User: The target is a Sel1 repeat family protein from an unclassified Acinetobacter: MNFRLYFLPLVIVFFLSSCSSSSSEPLILSEQQEKNILNEYKGLLEKKKYEKAYKKLLTLENVNNISSYAKNELGNFYENGIYVDKNLDSALKYYAEAGNENYIPAIYNVGRVRLEQGYYTEAASIFKEIENRFLS

The starting binder is a nanobody: QVQLVESGGGLVQPGGRLRLSCAASGFRFYIYDMQWYRQSPGTERELVAAIDFIEGKTDYGDSVKGRFTISRDNAKTTVYLEMNSLKPEDTATYYCSASNKKSEYWGRGTQVTVSS

A model of the two together, with the target as the first chain:
């Protein structure tokens, strides 16, 4: 199955009454919609429904307030080959995007991937940055 | 406060060598692609060399390929341009840049002049 089959411009309107027409608008969810979607995703993980979980994450990577979490989770799917083929380049891309949003767990994951690749000095520098921010 | 500070420019004779450095601060350098551009008076800026953050893949402008080498040190947050076999045509202001999907940062530039 081609995962692009359901790729649409992610447009979320705060008031979703009927979704029969497509439009290219920013995905802006209410606080309750965000909580419900996140809980649904976590439930899919707990039941090991990885295909559904992956597809859910794709819809969330451009959603306000969830974007960094979703990108970090996508990075984990690619790093470990969950539902998708293992691909460290894709993992780094997703972790970096989340890290650019100042999502610290994703920065730590960049460091871990660099360590796995044998870039020990770079990985150590990344971990030291995180440690220094925590201690200050 | 994002900063990109170029250094290592100067006057050099044809056939000479220079090493440019660009010290970066105020952003997470290790998840940005880095570039060197150059500009002569009356021309548009042109790409000289680029290096990505994922694998360190490099790309070069045709006129400098084989003579210039871009490299990066993520631990020192610095990008380098080794310039060999310099020609008068390489005379320009050299600019360091950093980019990702959201942001693009530029240094102030350093002058390289190749003249006998």
């Amino acid at each position: 199955m081609n995962f692009r089959l359901y790729f649409l411009p992610l447009v979320i309107v705060f008031f979703l009454s009927s979704c029969s027409s497509s439009s290219s608008e920013p995905l802006i969810l209410s606080e309750q919609q965000e909580k419900n979607i996140l809980n649904e995703y976590k439930g899919l993980l707990e039941k090991k429904k990885y295909e559904k979980a992956y597809k859910k994450l794709l819809t969330l990577e451009n959603v306000n307030n969830i974007s960094s979490y979703a990108k970090n989770e996508l990075g984990n799917f690619y790093e470990n080959g969950i539902y998708v083929d293992k691909n460290l380049d894709s993992a780094l891309k997703y972790y970096a995007e989340a890290g650019n949003e100042n999502y610290i767990p994703a920065i730590y994951n960049v460091g871990r991937v660099r360590l796995e690749q044998g870039y020990y000095t770079e990985a150590a520098s990344i971990f030291k940055e995180i440690e220094n921010r925590f201690l200050s | 406060q994002v900063q990109l500070v170029e250094s290592g420019g100067g006057l050099v004779q044809p056939g000479g060598r220079l090493r440019l450095s660009c010290a970066a601060s105020g952003f997470r350098f290790y998840i940005y692609d880095m570039q060197w551009y150059r500009q002569s008076p009356g021309t548009e800026r042109e790409l000289v060399a680029a290096i990505d953050f994922i694998e360190g893949k490099t790309d070069y402008g045709d006129s400098v390929k084989g003579r210039f080498t871009i490299s990066r040190d993520n631990a020192k947050t610095t990008v380098y341009l080794e310039m060999n076999s310099l020609k008068p045509e390489d005379t320009a202001t050299y600019y360091c840049s950093a980019s990702n999907k959201k942001s693009e940062y530029w240094g102030r530039g350093t002058q390289v002049t190749v003249s006998s």

Where is the site?

Advisor: It is mostly helical, taking in target residues from D89 to R133, plus E61 and K71. The starting nanobody has no reliable pose there. All structures and binding changes here are computed, and none is confirmed by measurement. Numbering is sequential along each chain, with no antibody scheme. Each variant is compared with the template, the best design so far.

User: Is a variant with binder changes R28G and Y30R in CDR1 and K101N in CDR3 predicted to bind worse than the starting template?

Advisor: The old residues have no dependable contacts to describe. Yes, it is predicted to be worse. Its pose is also uncertain, so contacts cannot explain why.

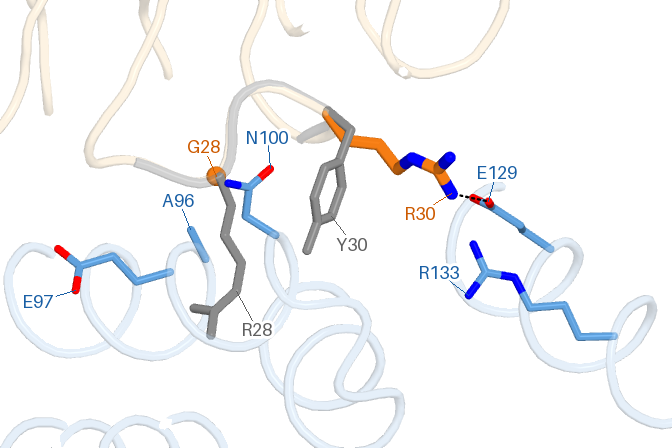
Y30R and R28G near target A96, E97, N100, E129 and R133, with the old binder laid onto the new pose; old side chains are gray, new ones orange and target residues blue. Each close-up shows one of several predicted models, with close polar atoms joined by dashes; the text follows the consensus of the predictions, so the two can differ.

User: Does F53W, in CDR2, impair predicted binding?

Advisor: Binder F53 has no established partners yet. Yes, predicted binding is impaired. The larger ring may fit poorly, but with neither design placed reliably, that is a guess.

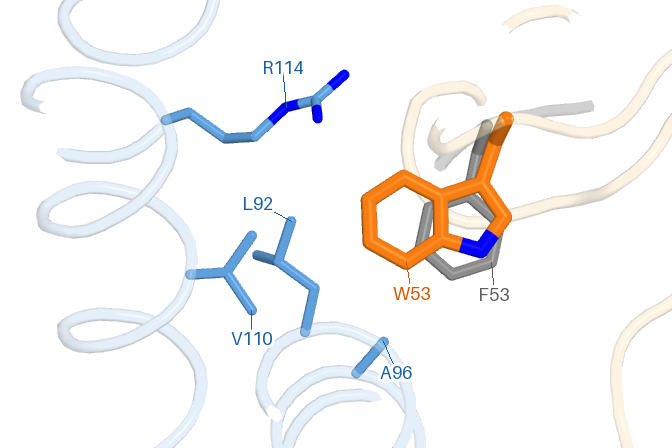
F53W beside target L92, A96, V110 and R114.

User: Is predicted binding better after E55R, also in CDR2, or not?

Advisor: Binder E55 likewise has no settled contacts. Better, yes, by a large predicted margin. A credible pose appears, with R55 lying against target D89 and forming a salt bridge to it. Reversing the charge probably turns repulsion from that aspartate into attraction. This variant becomes the template.

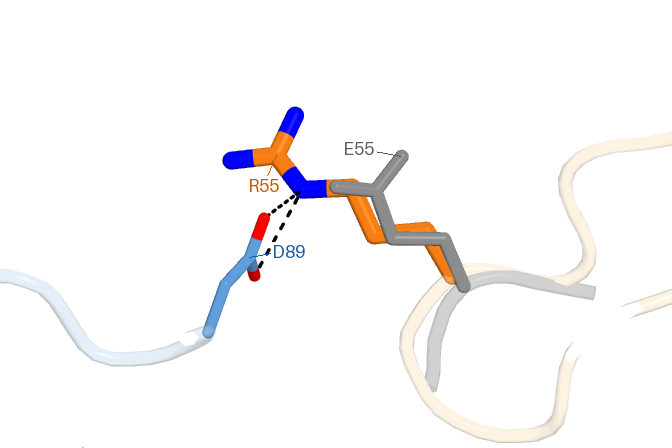
E55R with target D89.

User: Is predicted binding gained or reduced with I54T next door?

Advisor: Binder I54 rests against target D89 and makes a backbone hydrogen bond to target R114. Reduced, in the prediction. T54 keeps those contacts, adds a hydrogen bond to D89 and reaches target L92 and K93, as does binder F53. The added contacts don't explain the loss, though partly burying a polar hydroxyl may cost more than it returns. I54 stays.

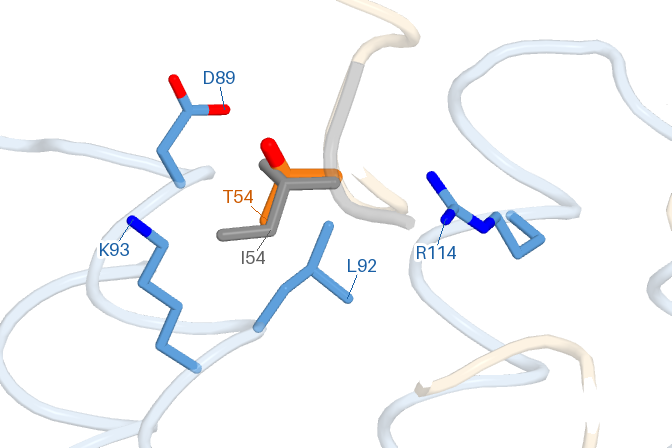
I54T among target D89, L92, K93 and R114.

User: If I31L, K57S and S103N, one in each CDR, were the only differences from the template, would predicted binding remain the same?

Advisor: Binder I31 sits against target A96 and V110, while K57 and S103 make no lasting contact. No, it is predicted to increase. L31 keeps both partners and adds target G99 and N100; S57 and N103 stay out of contact. Leucine branches farther from the backbone and may fill this shallow patch better, but its share of the gain isn't isolated. All three changes enter the template.

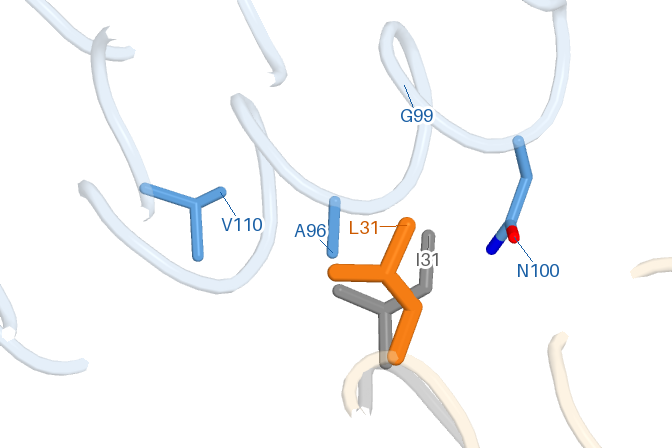
I31L with target A96, G99, N100 and V110, the old binder laid onto the new pose.

User: Is the variant with A50V, D52K and F53Y, all in CDR2, predicted to bind worse than the template?

Advisor: Binder A50 and D52 have no steady target partners. F53 leans on target A96, and its backbone hydrogen-bonds to target R114. Yes, the prediction is far worse, and the pose becomes unreliable. Added bulk, a reversed charge or the ring's new hydroxyl could each disturb the loop.

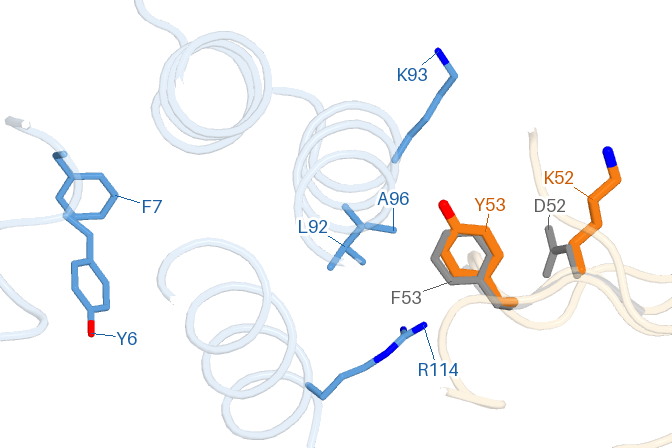
F53Y and D52K with target Y6, F7, L92, K93, A96 and R114.

User: Do L31S, F53H and the CDR3 change N100Q impair predicted binding?

Advisor: Binder L31 covers target A96, G99, N100 and V110, and F53 meets A96 and R114. The binder's N100 only grazes the target's N100. Yes, predicted binding is severely impaired, and no dependable pose remains. Making both hydrophobic residues around target A96 polar is a plausible cause, though the changes aren't separated.

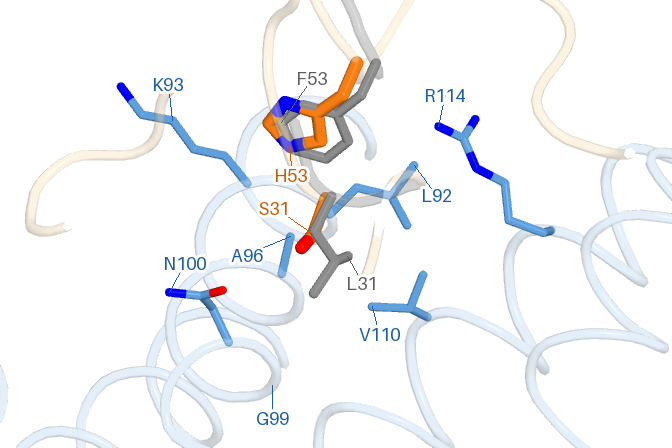
L31S and F53H near target L92, K93, A96, G99, N100, V110 and R114.

User: Is predicted binding better after Y30I, L31E and S99T, or not?

Advisor: Binder Y30 lies on target I126 and hydrogen-bonds to target E129. L31 occupies its patch around A96, and S99 in CDR3 has no regular contact. Not better; it is predicted to be much worse, with an uncertain pose. Isoleucine cannot supply tyrosine's hydrogen bond, and glutamate would bring charge onto a largely nonpolar surface. Either could contribute.

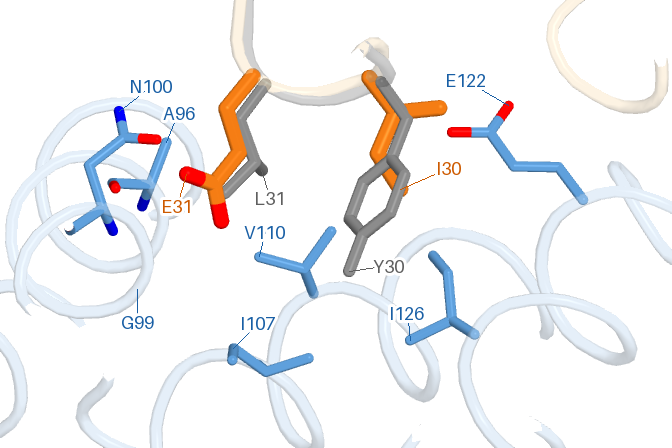
Y30I and L31E near target A96, G99, N100, V110, E122 and I126, the variant laid onto the earlier design's pose.

User: Is predicted binding gained or reduced with R28P, Y30H and L31M?

Advisor: Binder R28 hydrogen-bonds to target N102 and the G99 backbone, lies against I107 and E129, and forms a salt bridge with E129, despite the like charge of nearby R133. Y30 and L31 have the contacts just described. Predicted binding is greatly reduced.

The pose shifts, and P28 only brushes target N100 and E129. H30 keeps I126 but loses the bond to E129, while M31 trades V110 for I107. Losing both polar links to E129 probably matters.

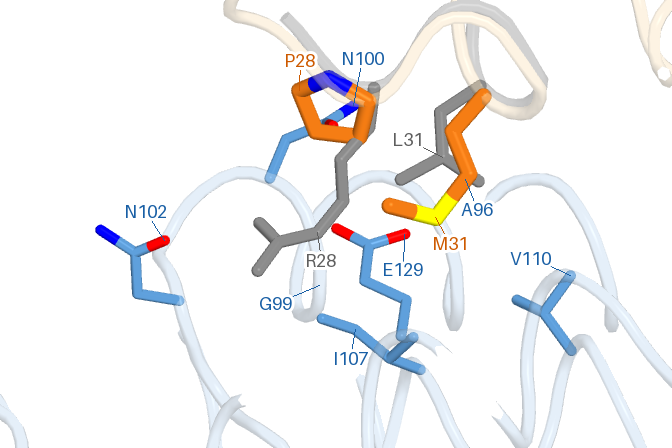
L31M and R28P with target A96, G99, N100, N102, I107, V110 and E129.

User: If R28H, L31F and D52E were the only differences, would predicted binding remain the same?

Advisor: Binder R28 bridges to target E129, L31 nestles by A96 and V110, and D52 has no steady partner. No, it is predicted to fall sharply, and the binder has no clear placement. Histidine lacks arginine's reach and dependable charge, and phenylalanine may crowd the leucine's patch, but the blame can't be divided.

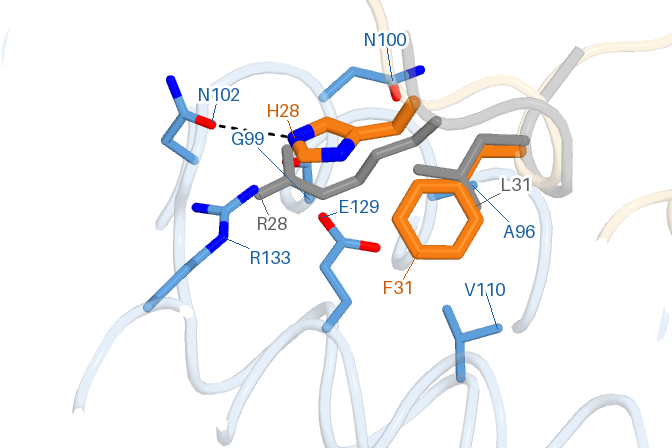
R28H and L31F near target A96, G99, N100, N102, V110, E129 and R133.

User: Is the variant with R28Q alone predicted to bind worse than the template?

Advisor: Here the arginine's links to target G99, N102, I107 and E129 are tested on their own. Yes, worse in the prediction. The pose moves, Q28 keeps only a hydrogen bond to E129, and binder Y30 now rests against E129 too. Arginine's charge and reach seem to outweigh any repulsion from target R133.

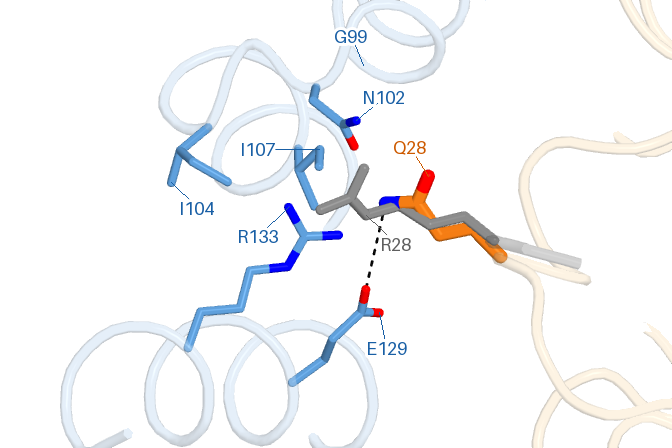
R28Q with target G99, N102, I104, I107, E129 and R133.

User: Do D52M, R55L and E104D impair predicted binding?

Advisor: Binder R55 pairs with target D89, while D52 and the CDR3 residue E104 make no sustained contact. Yes, predicted binding is heavily impaired, and the pose is no longer trustworthy. Leucine cannot form the salt bridge, a likely factor given the earlier effect of E55R, though the other changes may contribute.

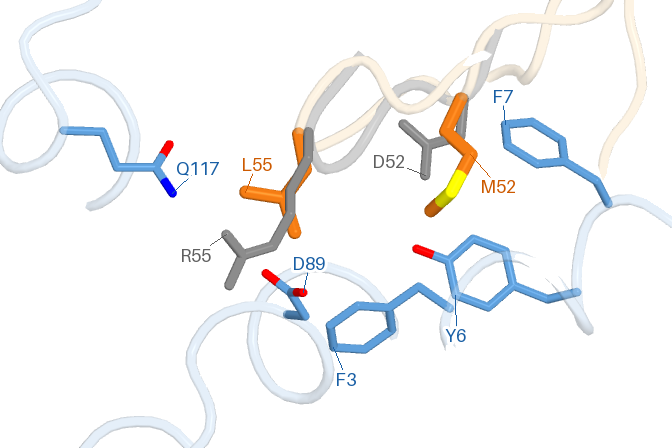
R55L and D52M with target F3, Y6, F7, D89 and Q117, the variant laid onto the earlier design's pose.

User: Is predicted binding better after R28D, I51L and D52Y, or not?

Advisor: Binder R28 holds target E129 and N102, whereas I51 and D52 have no stable partners. Not better; the prediction is far worse, without a convincing pose. Aspartate would put a negative charge near E129, and the two CDR2 changes could also reshape their loop.

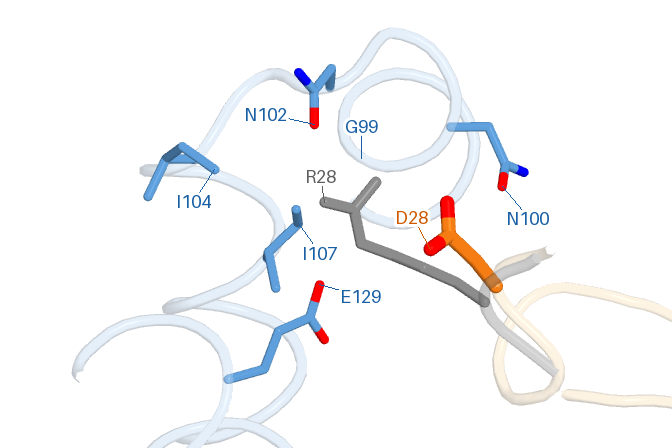
R28D near target G99, N100, N102, I104, I107 and E129, the variant laid onto the earlier design's pose.

User: Is predicted binding gained or reduced with R28S, D52I and I54E?

Advisor: Binder R28 has its network around target E129, D52 has no steady contact, and I54 meets target D89 and R114. Reduced, by a wide predicted margin, and the pose is doubtful. Serine is too short and uncharged to replace arginine, and glutamate at 54 could repel D89.

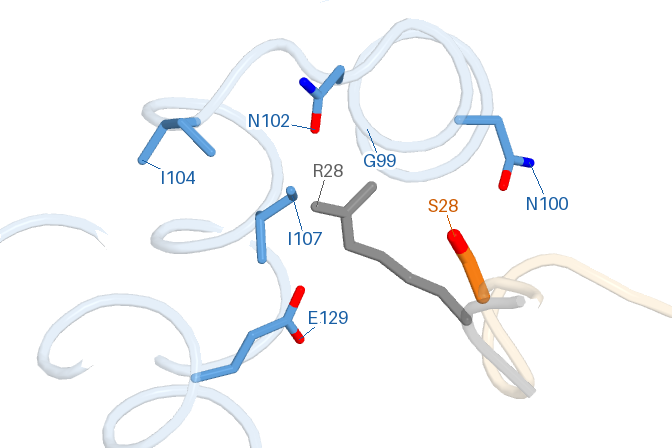
R28S near target G99, N100, N102, I104, I107 and E129, the variant laid onto the earlier design's pose.

User: If Y32W and M34L in CDR1 and E104L in CDR3 were the only differences, would predicted binding remain the same?

Advisor: Binder Y32 just skims target N100, and M34 and E104 have no persistent contact. No, it is predicted to increase. W32 hydrogen-bonds to target N100, neither leucine gains a steady partner, and binder framework residue N74 stops packing against target E122. The new bond may help, as may removing an acid near a site with many acidic residues, but neither is tested alone. All three changes join the template.

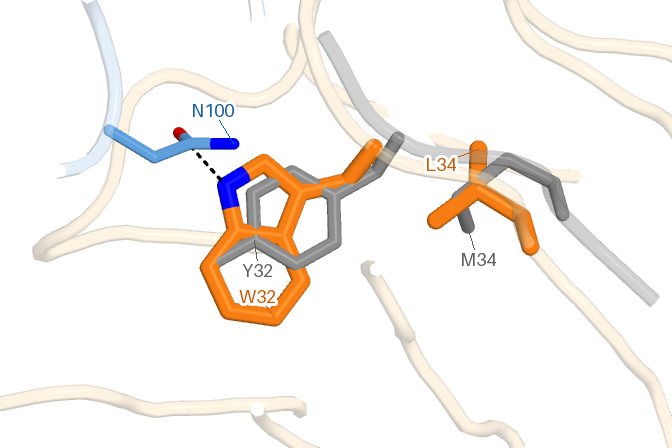
Y32W and M34L with target N100.

User: Is the L31Q variant predicted to bind worse than this template?

Advisor: Binder L31 still covers target A96, G99, N100 and V110. Yes, it is predicted to be far worse, and the pose loses its certainty. Glutamine is similar in size but polar, so this single change suggests that the patch needs a hydrophobic partner. L31 stays.

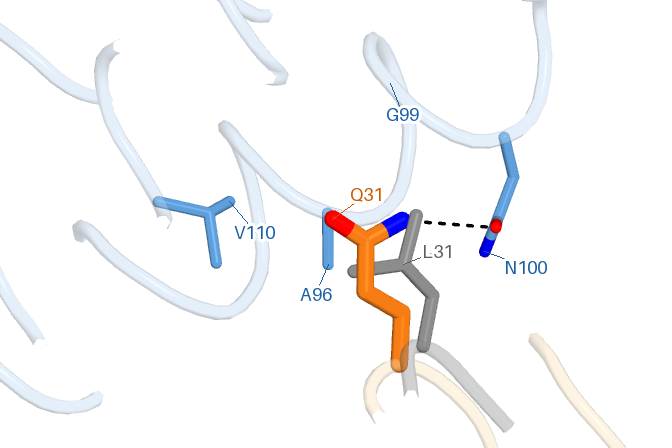
L31Q with target A96, G99, N100 and V110.

User: Which design is best overall?

Advisor: The one carrying I31L, Y32W, M34L, E55R, K57S, S103N and E104L: QVQLVESGGGLVQPGGRLRLSCAASGFRFYLWDLQWYRQSPGTERELVAAIDFIRGSTDYGDSVKGRFTISRDNAKTTVYLEMNSLKPEDTATYYCSASNKKNLYWGRGTQVTVSS

It is predicted to bind far better than the start, with a confidently modelled interface.

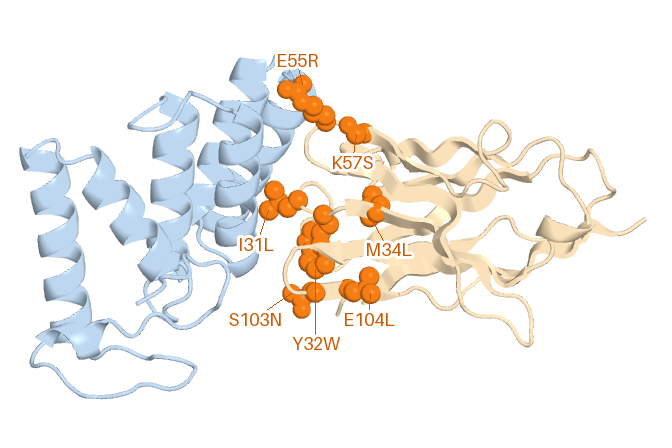
The whole final complex, with the target pale blue, the binder pale orange and side chains that differ from the start as orange spheres.

User: What does this target want from a binder?

Advisor: The predictions favor a hydrophobic center flanked by positive charges. Binder L31 covers the patch around target A96 and V110, F53 also meets A96, and I54 lies on D89, L92 and K93. The backbones of F53 and I54 hydrogen-bond to target R114. On either side, binder R55 pairs with target D89 and binder R28 with target E129.

In the final model, binder K101 and K102 add salt bridges to target E97 and E101, although K102 is close to the like-charged target K71. Binder Y30 lies on target I126 and hydrogen-bonds to E129, while binder W32 and N74 bond to target N100 and E122, respectively. None of these is tested alone.

Single changes argue against glutamine at binder 28 or 31, threonine at 54, glutamate at 55 and, in the starting design, tryptophan at 53. Every variant replacing binder D52 also fares much worse, but always alongside other changes, so keeping it is only a precaution. Above all, the predictions favor arginines at 28 and 55 and a compact hydrophobic side chain at 31.